# Fitting an antibody to a charged and aromatic surface

This site poses a mixed chemical problem: basic side chains, which are costly to pull out of water, lie near aromatic and proline rings, which favor burial. The target is a pyridoxamine 5'-phosphate oxidase N-terminal domain-containing protein from Halobacteriales.

Target: MMGHYTTRADYTYASGGLLLNLSHWDGPAKASREFGPRPKFDAFVGERMASIPEDDRDLFEKKTFAHVATMLPNGMPHVTPVWIGYDADENRLLVNTERHRRKAKNVENDPRVGVSMTDPDDPYRALSVVGEVDEITTEGAREHIDELARRYTGDDYAPEIQSERVLLKIRPDRVF

Starting antibody Fv: VH: EVTLKESGPALVKPTQTLTLTCTFSGFSPLIPDLGFGWIRQPPGKALEWLANINGQNDEFYNPSLKNRLTISKDTSKNQVVLTMTNMDPVDTATYYCARDNYGYFDVWGQGTMVTVSS VL: DIQMTQSPSSLSASVGDRVTITCLASEDGDGDLAWYQQKPGKAPKLLIYAADLLVSGVPSRFSGSGSGTDYTLTISSLQPEDFATYYCQQRLVFPYTFGGGTKVEIK

Here is the predicted structure of the unmutated complex.
């Protein structure tokens, strides 16, 4: 097993065997741990939307890499690294991808997602979100991937677009 | 124009370490959905995936070869390097560098033939 | 690991023929499949990604289809430049795996 972060499908797709489910690692929600002196990571019980803490908003302004977990058709989790955005007016995490890609196909079938990120300047500072994709749109998707590319690489997004760019808008239901 | 070109020795002896360099141009190596892969093809045989490296420098290896392979990227030189230890005559193949576009290899180098002879 | 089994391993056809190549995945591939064309002495060239999406610039006589474990590459009217070896590849899970290839030869 490699000692580096794994960015693609480290898990084996197996029929009739072990099913990996994001809910197996959601134990921190009940036994929530506070990181540092900030207020508790709270999720609204019975309410499906939680706010991103003000102290964590800077993670969406720097070169933070997030890992997004989505559900394969057989229920196994699929986790990939992404550039991450946040729309504060709508309170939505933004993932930009192409319509043919695995994460887009997964959320069209099952909208449940988990997102985890660590501060690129402090590996012990993290933000995790459980929620659902409640909008998949092409509106503004090209402008958004260019904005992300400028933040992370310094230039507009240059690679050939193979299919439609889409924005996955993630409603945060619980924040950790 | 996106280009990739492999370079390295054409002949290595058994047990030696092979180092191959892929020089690329025409795109940013930091984009998370774009990376690089090494694929080999023994003469007259099928393609075999060896290793990938992505924009975050995460490394992925074929488990059948994982203890022999190291992949790295030097963005300042526009280079991706594959190192393969303990070469054996069965490793004789054409070695390709390719751009990994979300698991689809959409641009390939011309390949470099490496012969391992005892 | 997902094994990819191509059939046939080779075929002979004439210009203008419809050619069909099959790729079977040992597990559900969910459409995360590519097709490559390789001519002798040359690198592979991506033709089809996501099972049925055509790469820009690839002639429309090429098409891909399939889902689950069964995938097909079709050339609707074979042209002289289409004589090559074709490979499928899955990208659903690591390790990425290729089929054994299908050599299309002129009759």
């Amino acid at each position: 097993m490699m000692g580096h972060y794994t960015t693609r499908a480290d898990y084996t797709y197996a029929s009739g065997g072990l099913l990996l489910n994001l809910s197996h690692w959601d134990g921190p929600a009940k036994a929530s741990r506070e990181f540092g002196p900030r207020p508790k990571f709270d999720a609204f019980v019975g309410e499906r939307m939680a706010s991103i803490p003000e102290d964590d908003r800077d993670l969406f302004e720097k070169k933070t890499f997030a890992h997004v977990a989505t559900m394969l058709p057989n229920g196994m989790p699929h986790v990939t690294p992404v550039w991450i955005g946040y729309d504060a007016d709508e309170n939505r995490l933004l993932v930009n991808t192409e319509r043919h890609r695995r994460k887009a196909k997964n959320v069209e079938n099952d909208p449940r997602v988990g997102v985890s990120m660590t501060d690129p300047d402090d590996p012990y500072r993290a933000l995790s979100v459980v929620g659902e994709v409640d909008e998949i749109t092409t509106e503004g998707a090209r402008e958004h991937i260019d904005e992300l590319a400028r933040r992370y690489t310094g230039d507009d997004y240059a690679p050939e677009i193979q299919s439609e760019r889409v924005l996955l808008k993630i409603r945060p239901d619980r924040v950790f | 124009e996106v280009t990739l070109k492999e370079s390295g020795p054409a002949l290595v002896k058994p047990t030696q370490t092979l180092t191959l360099t892929c020089t690329f141009s025409g795109f940013s190596p930091l984009i998370p959905d774009l990376g690089f892969g090494w694929i080999r093809q023994p003469p007259g045989k099928a393609l075999e995936w060896l290793a990938n490296i992505n924009g975050q420098n995460d490394e992925f290896y074929n488990p059948s070869l994982k203890n022999r392979l190291t992949i790295s990227k030097d963005t300042s030189k526009n280079q991706v390097v594959l190192t393969m230890t303990n070469m054996d005559p069965v490793d004789t193949a054409t070695y390709y560098c390719a751009r990994d576009n979300y698991g689809y290899f959409d641009v390939w180098g011309q390949g470099t033939m490496v012969t391992v002879s005892s | 690991d997902i094994q990819m089994t191509q059939s046939p391993s080779s075929l002979s056809a004439s210009v203008g023929d419809r050619v069909t190549i099959t790729c079977l995945a040992s597990e559900d591939g969910d459409g995360d499949l590519a097709w490559y064309q390789q001519k002798p002495g040359k690198a592979p060239k991506l033709l089809i990604y996501a099972a049925d999406l055509l790469v820009s610039g690839v002639p429309s006589r090429f098409s891909g289809s399939g889902s689950g474990t069964d995938y097909t590459l079709t050339i609707s009217s074979l042209q002289p430049e289409d004589f090559a070896t074709y490979y499928c590849q899955q990208r659903l899970v690591f390790p990425y795996t290729f089929g054994g290839g299908t050599k299309v030869e002129i009759k």

HC and LC mark the binder's heavy and light chains, and residues without either label are the target's. Numbering is sequential along each chain, not by an antibody scheme. Each mutant is made from, and compared with, the template: the best design so far. All structures and outcomes here are predicted, not measured.

## LC p.Asp32Arg

With this change, the binder is predicted to fall far short of the template. In CDR-L1, LC Asp32 forms salt bridges with Arg102 and Lys105 on a target helix. Arginine probably turns that attraction into repulsion, and the mutant cannot be placed reliably.

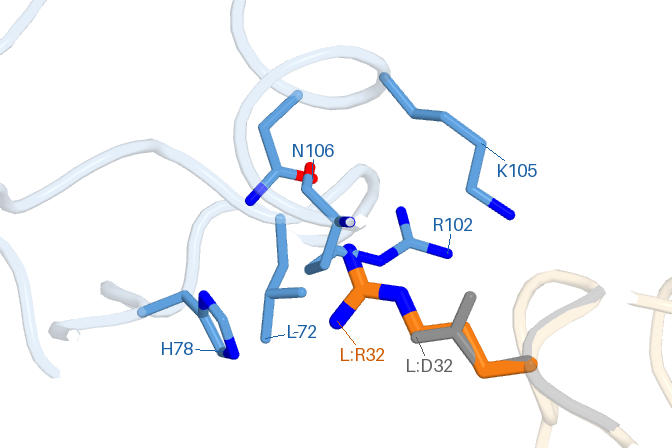
LC p.Asp32Arg overlaid on the template's pose near Arg102 and Lys105, with the old side chain gray, the new orange and target residues blue. Throughout, dashed lines are the polar contacts of just the one model drawn; some don't hold up in repeat predictions, and the text doesn't count them.

## HC p.Gln56Val

This mutant is modelled as strongly affinity-enhancing and becomes the template. Both side chains rest against Phe65 and Pro81 from CDR-H2, but compact, nonpolar valine plausibly suits those rings better than a flexible amide does. HC Pro32 also gains contact with Pro81.

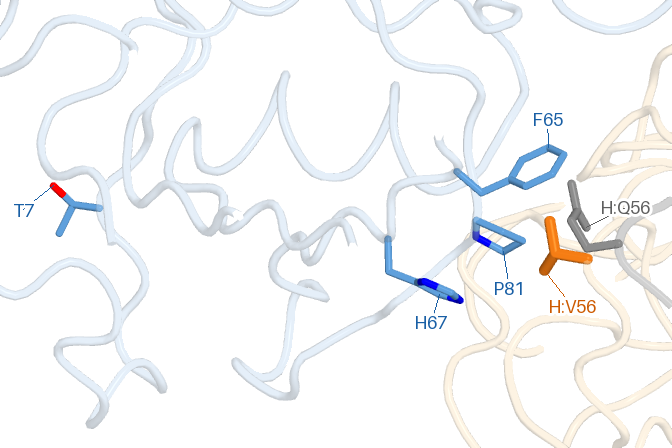
HC p.Gln56Val beside Phe65, His67 and Pro81.

## LC p.Asp30Glu

The model expects binding to hold, and the template stays. LC Asp30 makes a salt bridge to Arg102 and backbone hydrogen bonds to Arg102 and Lys105. Glutamate keeps only the Arg102 hydrogen bond, but reaches Pro73, which may compensate.

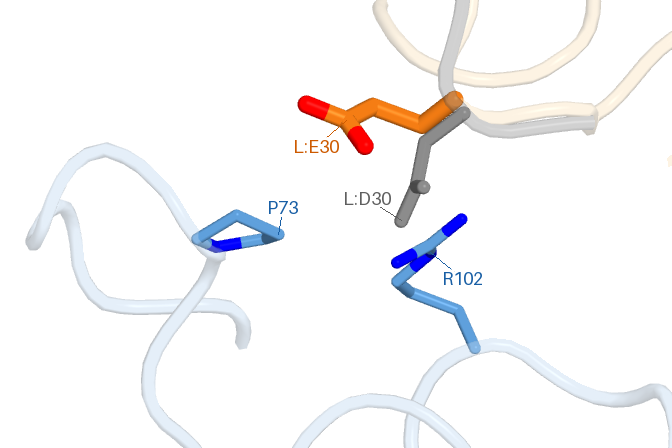
LC p.Asp30Glu beside Pro73 and Arg102.

## HC p.Pro32Lys

As long as this lysine is included, the binder is expected to trail the template badly. HC Pro32, in CDR-H1, nestles against Phe65, Pro81, Val82 and Trp83. The mutant has no dependable pose, perhaps because this nonpolar patch cannot accommodate a charge.

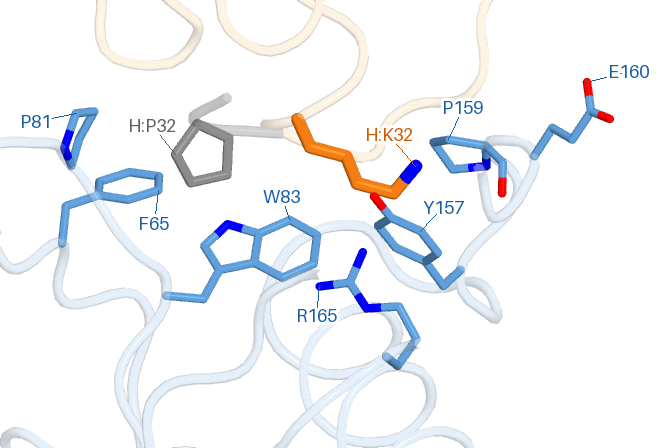
HC p.Pro32Lys overlaid on the template's pose near Phe65, Pro81 and Trp83.

## LC p.Asp32Trp

The prediction marks this mutant as strongly affinity-lowering. Tryptophan offers a large ring but no negative charge to pair with Arg102 and Lys105. Losing those salt bridges is the likely cause, although the mutant's placement is uncertain.

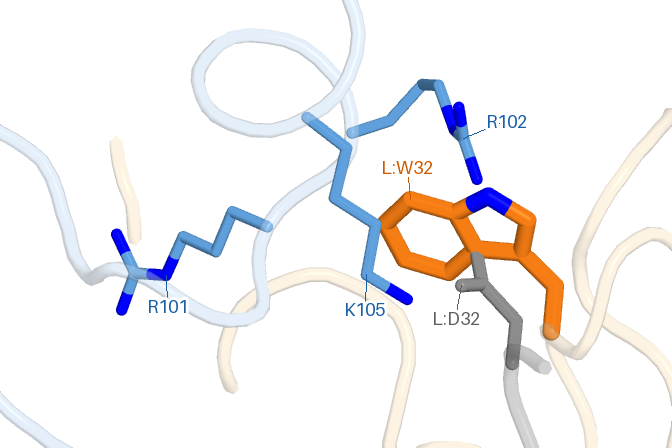
LC p.Asp32Trp with Arg101, Arg102 and Lys105.

## LC p.Ser56Asn

Here the model expects binding to hold, so the change is left behind. LC Ser56, in CDR-L2, only grazes Glu160. Asparagine hydrogen-bonds to it, and HC Asn101 gains a bond to Arg101. Such bonds may do little more than replace those made with water.

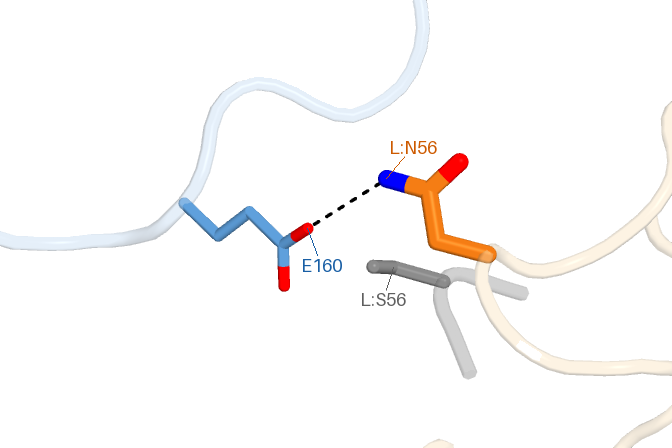
LC p.Ser56Asn beside Glu160.

## HC p.Asn101Gln

With glutamine here, the binder is predicted to underperform the template. HC Asn101, in CDR-H3, lightly touches Arg101 and Gln162. The longer amide leans on Ile161, the binder shifts, and HC Tyr102 loses its packing against Arg102. The extra length seems to disturb the loop's fit.

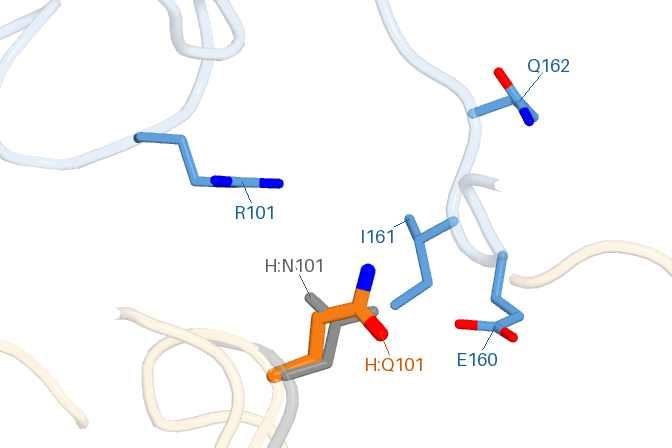
HC p.Asn101Gln among Arg101, Ile161 and Gln162.

## LC p.Asp32Gln

This mutant is modelled as affinity-lowering. Neutral glutamine gives up the salt bridges and merely brushes Arg102. The pose moves, costing LC Asp30 its backbone hydrogen bonds and HC Tyr102 its Arg102 contact. A new backbone bond between HC Asn101 and Gln162 apparently cannot make up the loss.

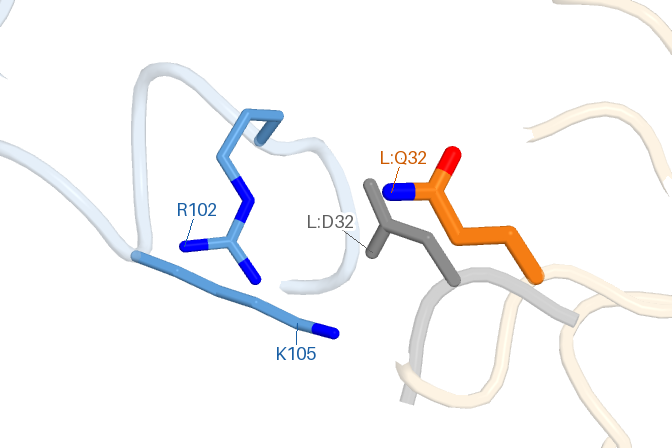
LC p.Asp32Gln beside Arg102 and Lys105.

## HC p.Pro32Phe

Binding is expected to hold, and proline stays. Phenylalanine keeps Pro81, Val82 and Trp83 but loses Phe65. As the binder resettles, contacts are exchanged: HC Asp33, for example, trades a Lys103 salt bridge for a hydrogen bond to Tyr157. Set beside the lysine result, this suggests that nonpolar character matters more here than exact shape.

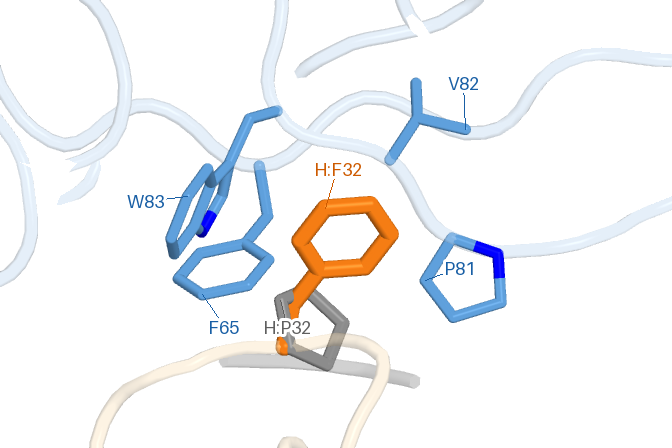
HC p.Pro32Phe near Phe65, Pro81, Val82 and Trp83, with the template overlaid on the new pose.

## LC p.Gly29Val

As long as this change is included, the binder is predicted to outbind the template, so it is carried forward. Glycine has no lasting target contact and valine only skims Arg102, so contacts hardly explain the gain. Valine may stiffen the loop bearing LC Asp30 and LC Asp32.

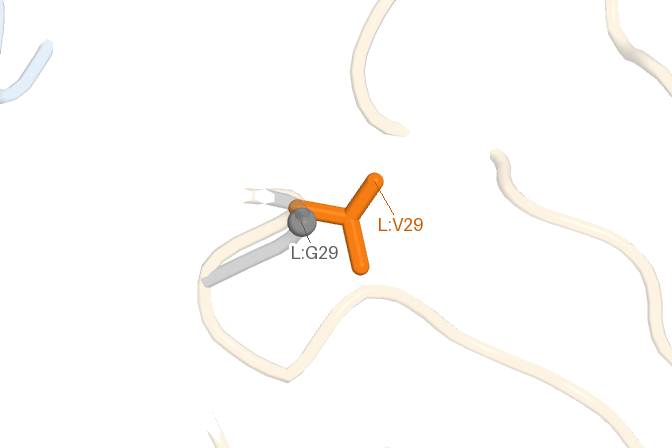
LC p.Gly29Val, with the earlier binder overlaid on the new pose and no target residue near enough to draw.

## LC p.Arg91Tyr

The prediction classes this mutant as affinity-preserving, and the template stands. The change removes a CDR-L3 positive charge near Arg102, though tyrosine finds no stable partner. HC Asn101 gains a hydrogen bond to Gln162, and HC Tyr104 to His100 and Gln162. HC Tyr102 loses its Arg102 contact, possibly offsetting these gains.

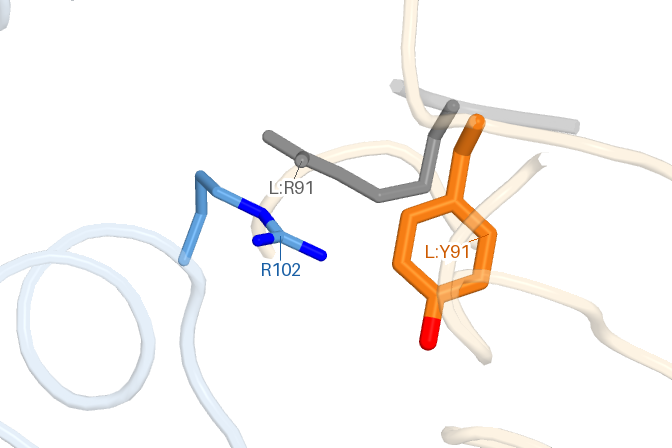
LC p.Arg91Tyr beside Arg102.

## LC p.Asp32Asn

The model expects binding to fall sharply. Asparagine makes no persistent contact, the binder moves, and both LC Asp30 and HC Tyr102 lose interactions with Arg102. Because asparagine nearly matches aspartate in shape, this is the clearest sign that the charge facing Arg102 and Lys105 is what counts.

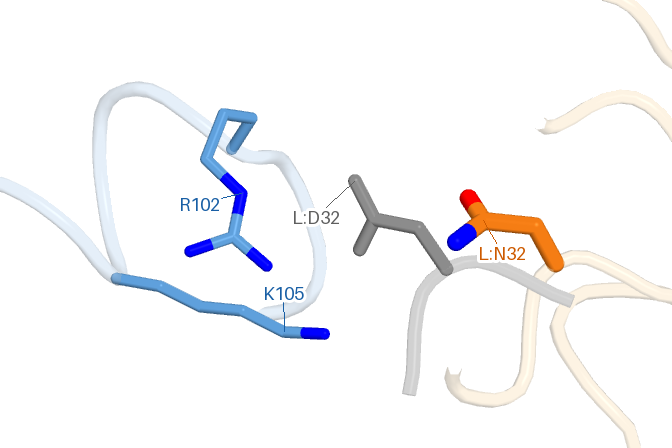
LC p.Asp32Asn beside Arg102 and Lys105.

## HC p.Leu30Ile

With isoleucine here, the binder is predicted to track the template closely, so leucine stays. HC Leu30 lightly touches Phe65 and Trp83, whereas its isomer meets Thr153 in a shifted pose. One modest contact appears to replace another.

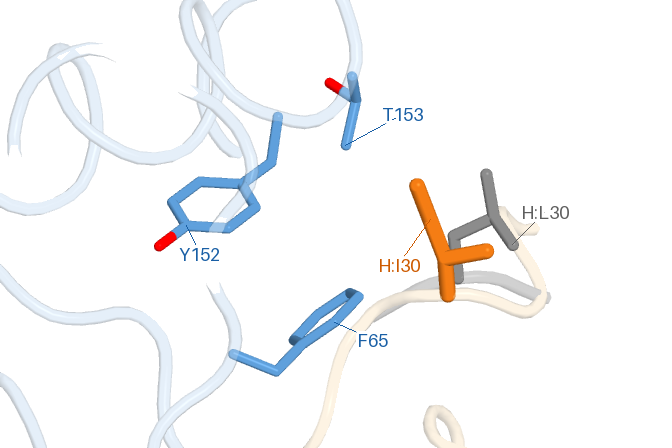
HC p.Leu30Ile near Phe65, Tyr152 and Thr153.

## HC p.Tyr102Gly and LC p.Arg91Tyr

This double mutant is modelled as affinity-enhancing, and both changes enter the template. HC Tyr102 lies against Arg101 and Arg102 and hydrogen-bonds to Lys103, whereas glycine just grazes Ser15 and Arg101. LC Tyr91 brushes Ser15 and removes the like charge near Arg102. HC Asn101 gains hydrogen bonds to Arg101 and Gln162, and HC Tyr104 to His100.

The LC change alone makes little difference, so the glycine contributes, perhaps by letting CDR-H3 settle. Whether it would help without its partner is untested.

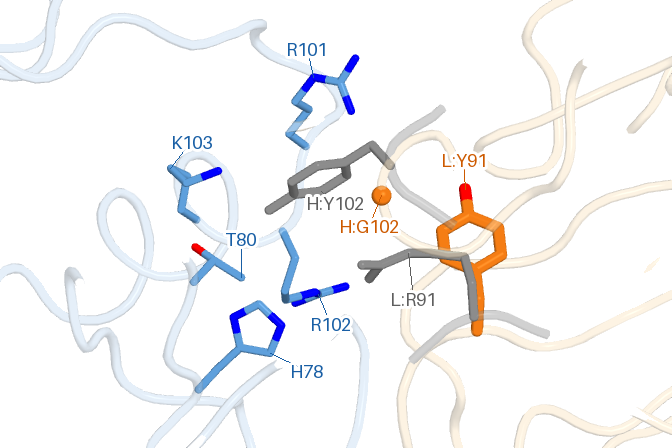
HC p.Tyr102Gly and LC p.Arg91Tyr near Arg101, Arg102 and Lys103.

## HC p.Phe60Leu

The model expects binding to hold, and the template is unchanged. HC Phe60 lies against Gly16 and Gly17. Leucine loses that contact, the pose shifts, and HC Pro32 leaves Phe65, suggesting that these contacts are dispensable.

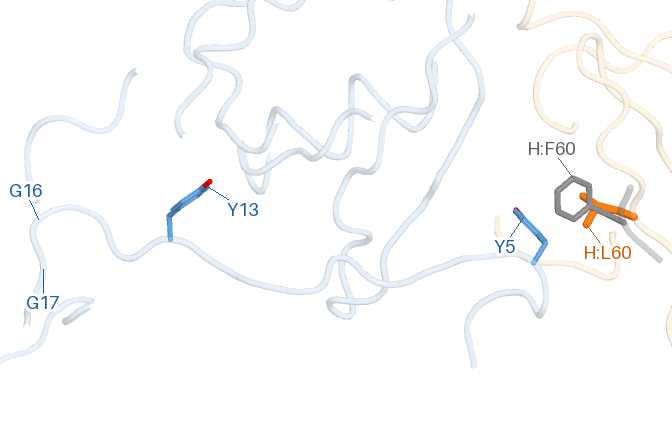
HC p.Phe60Leu near Tyr13, Gly16 and Gly17.

## HC p.Gly55Ala

With alanine included, the binder is predicted to outbind the template, and the change is kept. This CDR-H2 glycine has no consistent target contact. Alanine just reaches Phe65, while HC Pro32 loses its packing with Phe65 and Pro81. The contacts do not explain the gain, though a less flexible loop might.

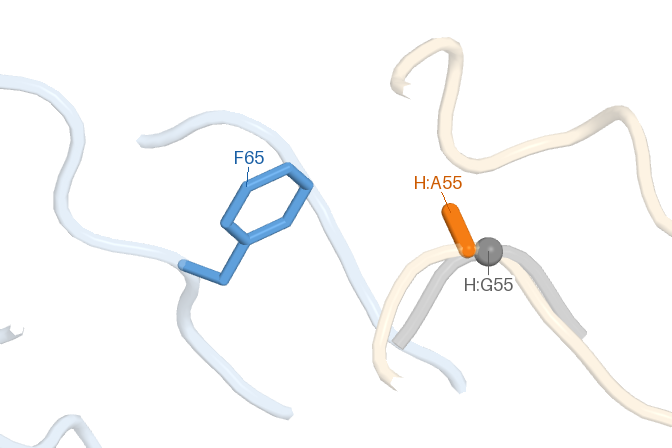
HC p.Gly55Ala beside Phe65.

## What this target wants from a binder

The best design carries HC p.Gly55Ala, HC p.Gln56Val, HC p.Tyr102Gly, LC p.Gly29Val and LC p.Arg91Tyr. It is predicted to bind far better than the start, with a confidently modelled interface.

Its sequence: VH: EVTLKESGPALVKPTQTLTLTCTFSGFSPLIPDLGFGWIRQPPGKALEWLANINAVNDEFYNPSLKNRLTISKDTSKNQVVLTMTNMDPVDTATYYCARDNGGYFDVWGQGTMVTVSS VL: DIQMTQSPSSLSASVGDRVTITCLASEDVDGDLAWYQQKPGKAPKLLIYAADLLVSGVPSRFSGSGSGTDYTLTISSLQPEDFATYYCQQYLVFPYTFGGGTKVEIK

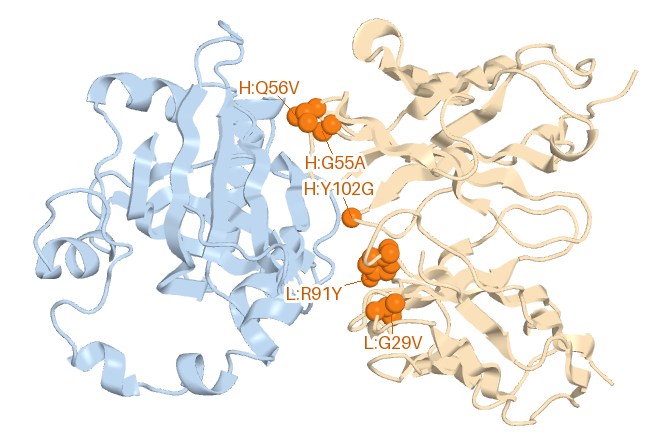
The whole complex, with the target pale blue, the binder pale orange and side chains that differ from the start as orange spheres.

The predictions favor negative charge against the basic patch. LC Asp32 pairs with Arg102 and Lys105, and every replacement tried there fares worse. LC position 30 accepts either acid, while HC Asp33 pairs with Arg101 and Lys103.

Against Phe65, Pro81, Val82 and Trp83, they favor nonpolar side chains: valine at HC 56, and proline or phenylalanine at HC 32. HC Leu30 and HC Ile31 add further packing. HC Asn101, HC Tyr104 and LC Tyr49 engage the loops bearing His100 and Gln162.

Residues with little direct contact also matter. The predictions prefer valine at LC 29 and alanine at HC 55 to glycine, yet favor glycine at HC 102 alongside tyrosine at LC 91. They argue against removing the charge at LC 32, placing lysine at HC 32, or lengthening the amide at HC 101.